The target is a Roadblock/LAMTOR2 domain-containing protein from Methanofollis: MSEHQGLKERINRFIQQIMDVRGITACVLASRDGILMGKAFAQGVSVPSFAAMSATMLASAEAAASISHIQPPDMILVRSPDAMLLVMSAGERTLLTAVLDAQTEADATYAALLPITAEIAEVL

The starting binder is a nanobody of 119 residues: EVKLVESGGGLVQPGGSLRLSCAASGFTFSVSLMGWYRQTPGKQRDLVADIFGDGVANYGDSVKGRFTISRDNTKNTVYLQMNSLKPEDTAVYYCARIKFIDGEEHLYWGQGTQVTVSS

A model of the two together, with the target as the first chain:
Amino acid sequence: MSEHQGLKERINRFIQQIMDVRGITACVLASRDGILMGKAFAQGVSVPSFAAMSATMLASAEAAASISHIQPPDMILVRSPDAMLLVMSAGERTLLTAVLDAQTEADATYAALLPITAEIAEVL
Amino acid sequence: EVKLVESGGGLVQPGGSLRLSCAASGFTFSVSLMGWYRQTPGKQRDLVADIFGDGVANYGDSVKGRFTISRDNTKNTVYLQMNSLKPEDTAVYYCARIKFIDGEEHLYWGQGTQVTVSS
Repeated sequence: MSEHQGLKERINRFIQQIMDVRGITACVLASRDGILMGKAFAQGVSVPSFAAMSATMLASAEAAASISHIQPPDMILVRSPDAMLLVMSAGERTLLTAVLDAQTEADATYAALLPITAEIAEVL
Repeated sequence: EVKLVESGGGLVQPGGSLRLSCAASGFTFSVSLMGWYRQTPGKQRDLVADIFGDGVANYGDSVKGRFTISRDNTKNTVYLQMNSLKPEDTAVYYCARIKFIDGEEHLYWGQGTQVTVSS
């Protein structure tokens, strides 16, 4: 039996949905101004700083797209030799960053996340 | 504008059943978090059940096992099947769209439908 829980439990359900997508090893859900809302991360990571930097990345990419007269980005992909970061909006108020293992197909991960971010955008 | 219209309330004997419906418009229903609340005179509205867009549901302890929330995203409709009704289930039942903005719960309500369980 589940009882209704506050906002924290609902955010944790979104985090679990994200972590169930193949290839994702960690994630953050944050406000557009970089305030951490929820996470799944290993110990020893400064997740609030990571949330803040994710928001900066997304805002900068949106600004660059606007200056260049192209549509806002669908996502940002940061590719490192051992992992990738995927940053995307989850509505007007929320963003998501996922850590992907290096062999993950990023476009497939993005597509799997879209239904989840649509739900986040409606609820949060 | 958000619009929620409840139906299906009525008078029923203890042990009976009713099915409530809520027709929704004005938002993207299929990804919404929807709920049923109930209110007795002099008390706050209490969450009975809620349901995510994908159909995962949660229930209050007093109704678990007796009530079932469900949704039909093709009809923009949420339902509450109420079985084994008891007099303490007597209340006005409200459909709600549930959001959280800046950490605060925001509820959009229907007008409610009366359920009365008595002999």

The site is mostly helical. On the target, Arg10 and Arg13 form a basic patch, Glu119 and Glu122 an acidic one, and Leu7, Val123 and Leu124 offer nonpolar surface, with Arg93 in a nearby loop. All three nanobody binding loops, CDR1 to CDR3, reach it. Numbering is sequential along each chain and follows no antibody scheme. All structures and outcomes here are computed predictions, untested by experiment.

## Leucine 33 to methionine

The binder's Leu33, in CDR1, rests against target Arg10 and Val123. Is it true that methionine here would impair recognition?

True, predicted recognition suffers, and the starting design remains the current lead. No reliable bound arrangement emerges; perhaps flexible methionine fits less snugly than branched leucine.

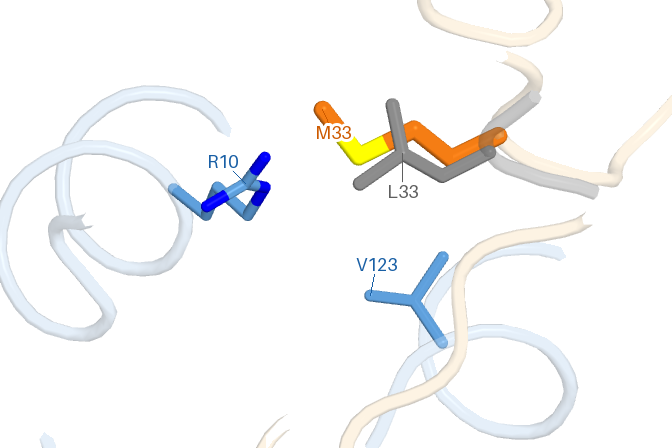
Leucine 33 to methionine, with the old side chain gray, the new one orange, and target Arg10 and Val123 blue. Each close-up shows one of several predicted models, with close polar atoms joined by dashes; the text follows the consensus of the predictions, so the two can differ.

## Isoleucine 101 to arginine

In CDR3, Ile101 lies against target Arg93. Does arginine strengthen or weaken the complex?

It strengthens the modelled complex, and this variant becomes the current lead. The new arginine sits near the equally positive Arg93, so the contacts do not explain the gain.

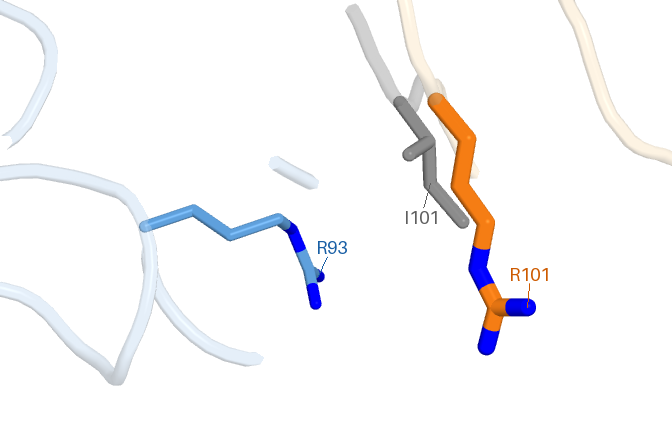
Isoleucine 101 to arginine, beside target Arg93.

## Leucine 33 to tyrosine

What's the verdict on tyrosine in place of Leu33, which touches target Arg10 and Val123?

Unfavourable, with much weaker predicted binding, so leucine stays. The binder cannot be placed with confidence. A bulky, polar-tipped ring probably crowds a space that suits leucine.

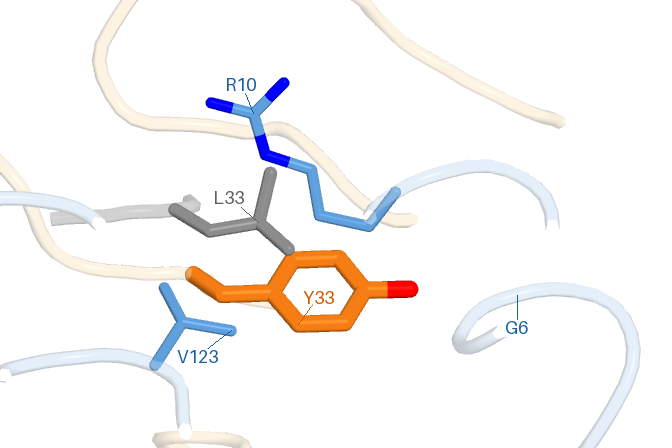
Leucine 33 to tyrosine, with target Gly6, Arg10 and Val123.

## Glutamate 105 to serine

In the current lead, Glu105 of CDR3 forms a salt bridge with target Arg10. Could you tell me whether serine tends to improve or spoil binding?

It tends to spoil predicted binding and is dropped. Serine hydrogen-bonds to target Glu3, and binder Asp102 gains a salt bridge to target Arg93, but these apparently fail to make up for the glutamate.

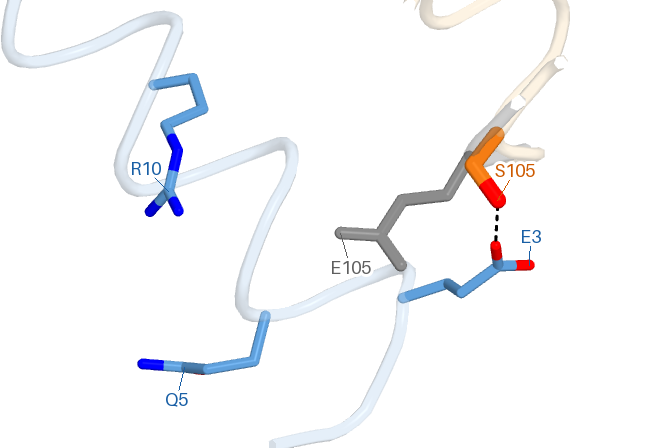
Glutamate 105 to serine, with target Glu3, Gln5 and Arg10.

## Aspartate 50 to asparagine

Asp50, in CDR2, also makes a salt bridge with target Arg10. Asparagine would impair recognition: true or false?

True, and severely in the prediction, so aspartate is retained. The model finds no dependable complex. Since asparagine is nearly the same size but neutral, the negative charge is probably what matters.

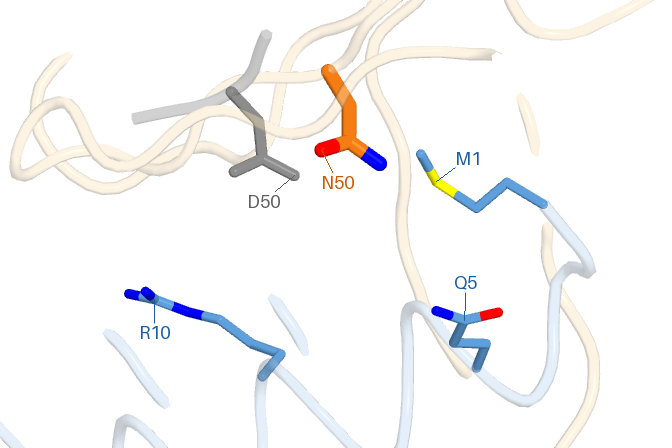
Aspartate 50 to asparagine, with target Met1, Gln5 and Arg10.

## Glycine 53 to leucine

Gly53 of CDR2 only grazes target Glu119. Does leucine make the complex stronger or weaker?

Weaker, as modelled, and the replacement is discarded. Leucine lies against Glu119 and hydrogen-bonds to it through the backbone, and binder Phe52 also reaches that glutamate. However, binder Val31 loses target Glu122, suggesting that so large a side chain disturbs the neighbouring loop.

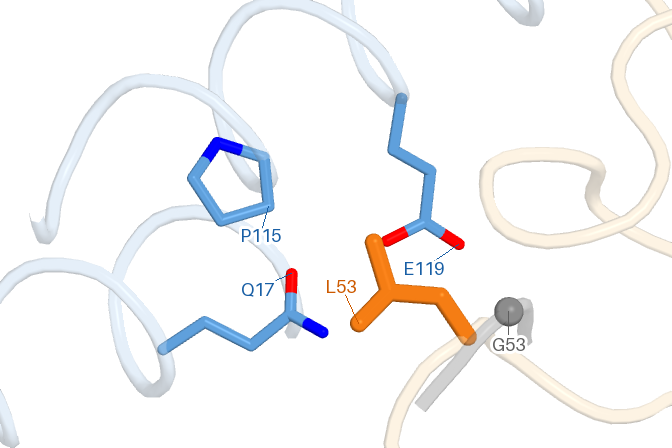
Glycine 53 to leucine, with target Gln17, Pro115 and Glu119.

## Phenylalanine 100 to glutamate

Phe100 of CDR3 nestles among target Leu7, Arg10, Val123 and Leu124, its backbone hydrogen-bonded to that of Val123. What's the verdict on glutamate here?

Unfavourable: predicted binding falls sharply, and phenylalanine stays. No convincing bound structure results. Even with Arg10 nearby, putting a charge on this largely nonpolar patch is likely to be costly.

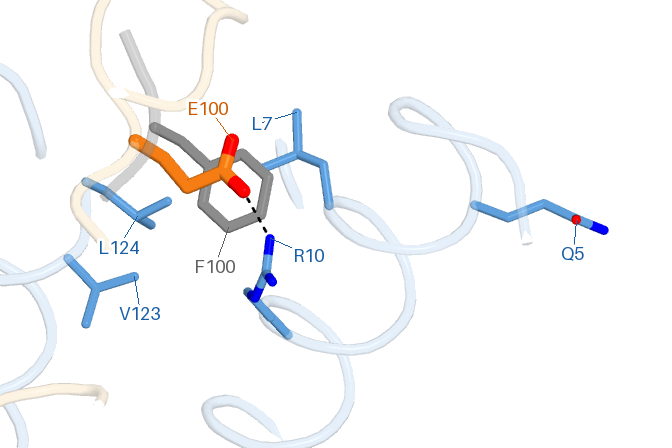
Phenylalanine 100 to glutamate, with target Leu7, Arg10, Val123 and Leu124.

## Glutamate 105 to lysine

Given that binder Glu105 pairs with target Arg10, would lysine tend to improve or spoil binding?

It is expected to spoil it badly and is rejected. The binder's placement becomes uncertain. Reversing the charge plausibly turns attraction into repulsion, which would explain a larger loss than with serine.

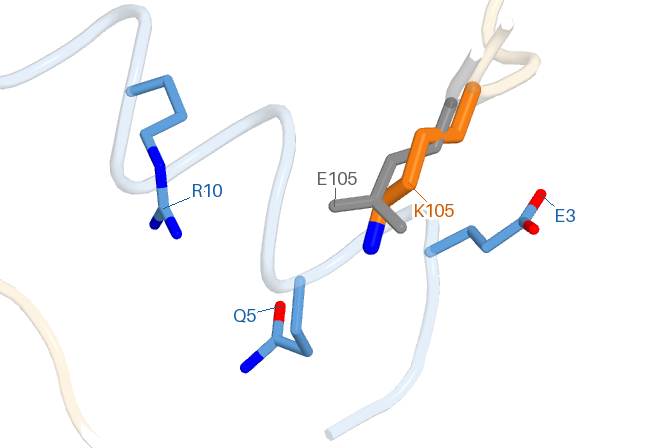
Glutamate 105 to lysine, with target Glu3, Gln5 and Arg10.

## Valine 31 to histidine

Val31 of CDR1 sits against target Ala118, Glu119 and Glu122. Is it true that histidine would aid recognition?

Not true; predicted recognition declines, so valine remains. Histidine touches the same residues, and the contacts leave the loss unexplained.

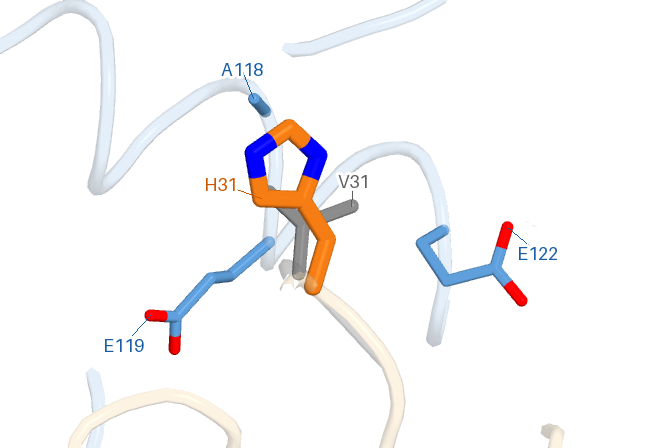
Valine 31 to histidine, with target Ala118, Glu119 and Glu122.

## Phenylalanine 52 to tyrosine

In CDR2, Phe52 leans on target Arg10, Arg13 and Phe14. Does tyrosine strengthen or weaken the complex?

It is predicted to strengthen it and joins Arg101 in the current lead. The ring leaves Phe14 but stays against both target arginines and adds a hydrogen bond to Arg10. That bond probably outweighs a new like-charge approach between binder Asp61 and target Glu3.

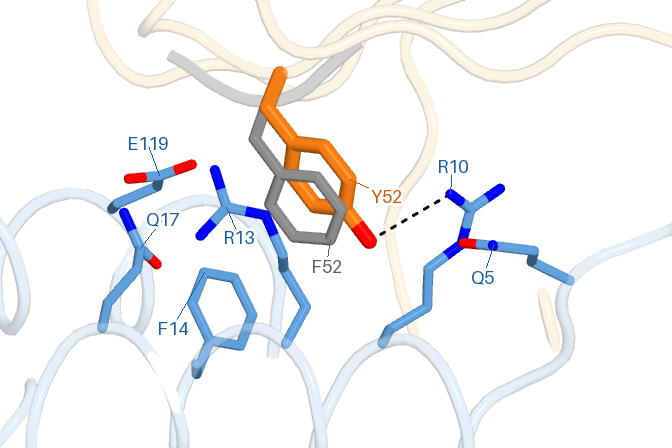
Phenylalanine 52 to tyrosine, with target Gln5, Arg10, Arg13 and Phe14.

## Phenylalanine 100 to threonine

Binder Phe100 now covers target Gly6 as well as Leu7, Arg10, Val123 and Leu124, keeping its backbone bond to Val123. How does threonine fare?

Unfavourably, with far weaker computed binding, and it is set aside. There is no trustworthy arrangement to inspect. As neutral threonine and charged glutamate both do poorly, the broad nonpolar ring itself seems important.

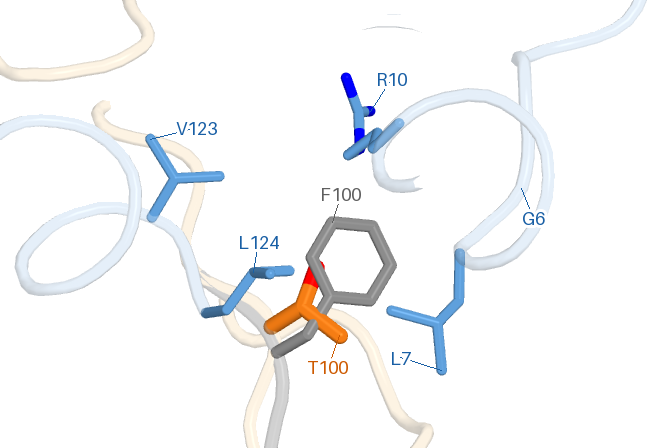
Phenylalanine 100 to threonine, with target Gly6, Leu7, Arg10, Val123 and Leu124.

## Valine 56 to glutamine

Val56 of CDR2 just brushes target Arg13. Could you say whether glutamine tends to improve or spoil binding?

It tends to improve predicted binding and is carried forward. Glutamine lies along Arg13 and hydrogen-bonds to it, while binder Asp102 gains a salt bridge to target Arg93. The longer reach and the amide, which can accept a hydrogen bond from arginine, probably account for the benefit.

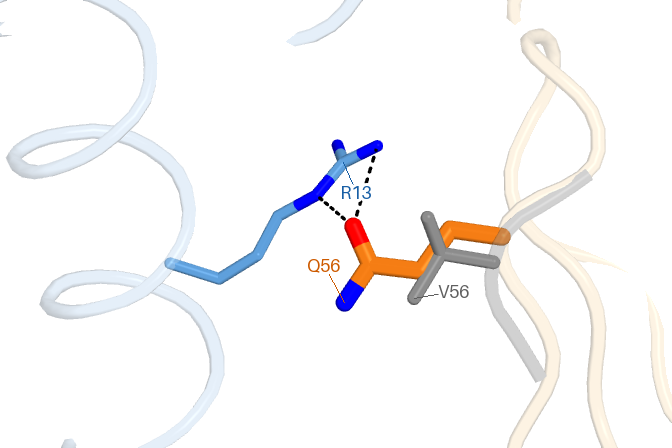
Valine 56 to glutamine, beside target Arg13.

## Glutamate 105 to aspartate

In the current lead, binder Glu105 has only a glancing contact with target Gln5. Aspartate would impair recognition: true?

True, modelled recognition is greatly impaired, so glutamate stays. Aspartate holds no lasting contact with the target, and binder Phe100 loses target Gly6 and Leu124. Length seems to matter as well as charge, perhaps because glutamate helps support the shape of CDR3.

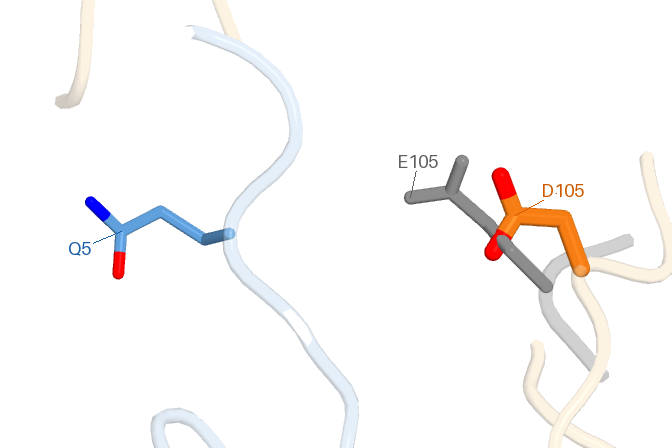
Glutamate 105 to aspartate, beside target Gln5.

## Glycine 53 to alanine

Binder Gly53 still scarcely reaches target Glu119. Does alanine strengthen or weaken the complex?

It strengthens the computed complex and enters the current lead. Alanine settles against Glu119, and binder Tyr52 regains close contact with target Arg10. Binder Asp54 is no longer near the like-charged Glu119, though binder Asp102 loses its salt bridge to target Arg93. A methyl group seems to fill a gap too small for leucine.

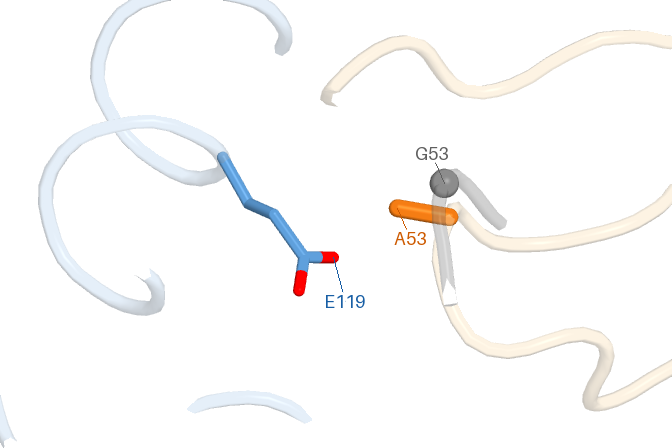
Glycine 53 to alanine, beside target Glu119.

## Tyrosine 52 to phenylalanine

Binder Tyr52 now hydrogen-bonds to target Gln5 and Arg10 and rests on Arg10 and Arg13. What's the verdict on returning to phenylalanine?

Unfavourable, with a large predicted loss, so tyrosine is kept. The ring touches both arginines and target Phe14, but its hydrogen bonds vanish. Target Arg13 gains a hydrogen bond with binder Asn58 and loses its salt bridge with binder Asp54. The hydroxyl appears to organise this polar network.

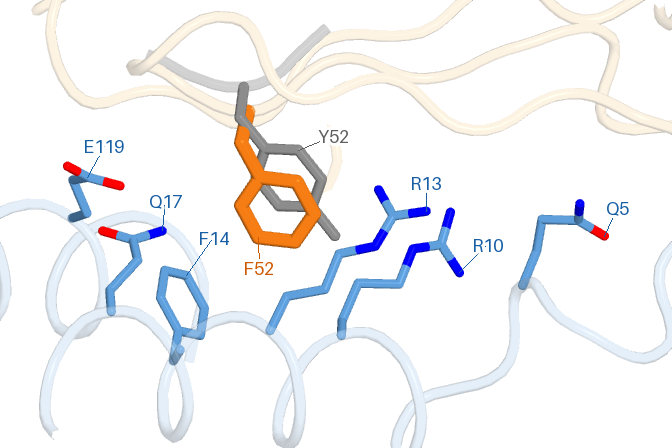
Tyrosine 52 to phenylalanine, with target Gln5, Arg10, Arg13 and Phe14.

## Arginine 101 to glutamate

Binder Arg101 lies against target Arg93 despite their shared charge. Would glutamate tend to improve or spoil binding?

It seems to do neither: predicted binding is about the same, and the current lead keeps arginine. Glutamate finds no stable partner on the target, suggesting that charge pairing with Arg93 counts for little here.

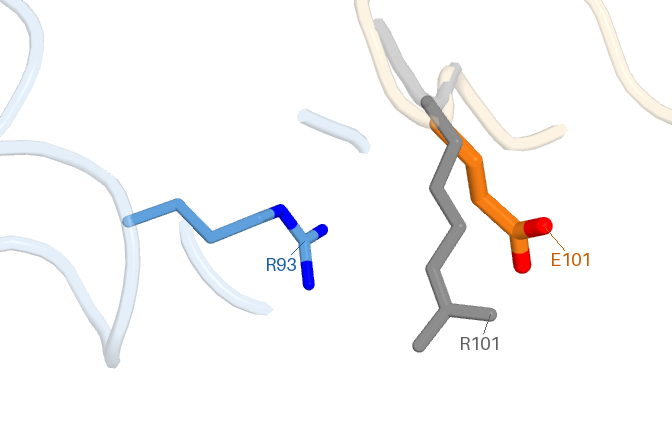
Arginine 101 to glutamate, beside target Arg93.

## Serine 32 to histidine

Ser32 of CDR1 is tucked against target Glu122. Is it true that histidine would impair recognition?

True, predicted recognition is far poorer, and serine remains. Histidine touches and hydrogen-bonds to Glu122, and the backbone of binder Ala53 bonds to target Glu119. Yet binder Arg97 and Lys99 both lose their bonds to Glu122, and binder Val31 slips off Glu119. The larger ring probably displaces more useful interactions than it adds.

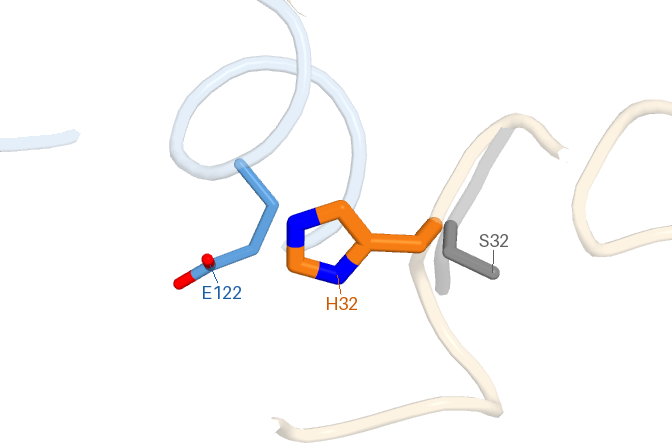
Serine 32 to histidine, beside target Glu122.

## Arginine 97 to aspartate

Arg97 of CDR3 forms a salt bridge with target Glu122. Does aspartate strengthen or weaken the complex?

It greatly weakens the modelled complex and is not adopted. Aspartate makes no consistent target contact, and the binder shifts: its Ser32 and Lys99 let go of Glu122, and its Tyr52 no longer rests on target Arg10. The salt bridge likely helps hold the whole nanobody in position.

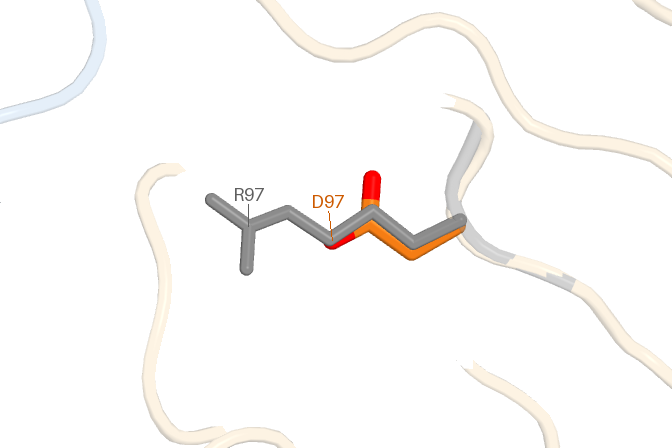
Arginine 97 to aspartate, with the old binder laid onto the new pose and no target residue close enough to draw.

## The resulting design

Which design comes out best? It carries glycine 53 to alanine on top of isoleucine 101 to arginine, phenylalanine 52 to tyrosine and valine 56 to glutamine. Its predicted binding is far better than that of the start, and its interface is modelled with confidence.

Its sequence is: EVKLVESGGGLVQPGGSLRLSCAASGFTFSVSLMGWYRQTPGKQRDLVADIYADGQANYGDSVKGRFTISRDNTKNTVYLQMNSLKPEDTAVYYCARIKFRDGEEHLYWGQGTQVTVSS

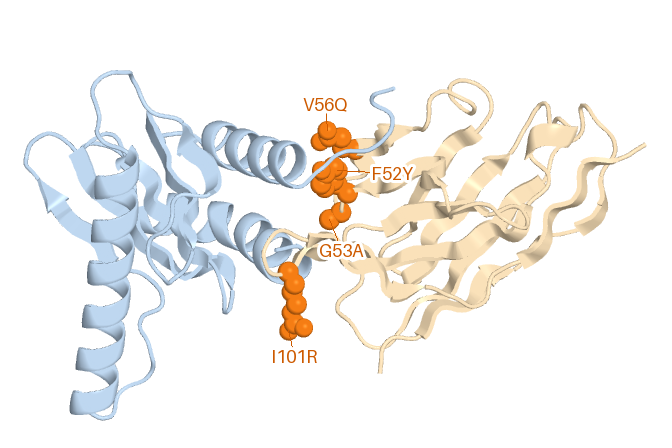
The whole final complex, with the target pale blue, the binder pale orange, and side chains that differ from the start as orange spheres.

## What does this target want from a binder?

Around target Arg10 and Arg13, the predictions favour acids and hydrogen-bonding partners: the binder's Asp50 and Asp54 for salt bridges, Tyr52 for its ring and hydroxyl, and Gln56 for its long amide side chain. Around target Val123, they favour well-fitted nonpolar groups, the binder's Leu33 and Phe100.

At target Glu119 and Glu122, they favour compact binder residues (Val31, Ser32 and Ala53) that leave room for the binder's Arg97 to form its salt bridge and Lys99 to reach the target backbone. Glutamate is preferred at binder position 105, even over aspartate. At position 101, arginine does better than isoleucine, but glutamate serves about as well.

The predictions argue against neutralising binder position 50, reversing the charge at 97 or 105, removing the ring at 100 or the hydroxyl at 52, and placing bulky side chains at 31, 32, 33 or 53. A new contact is best judged together with what its neighbours lose.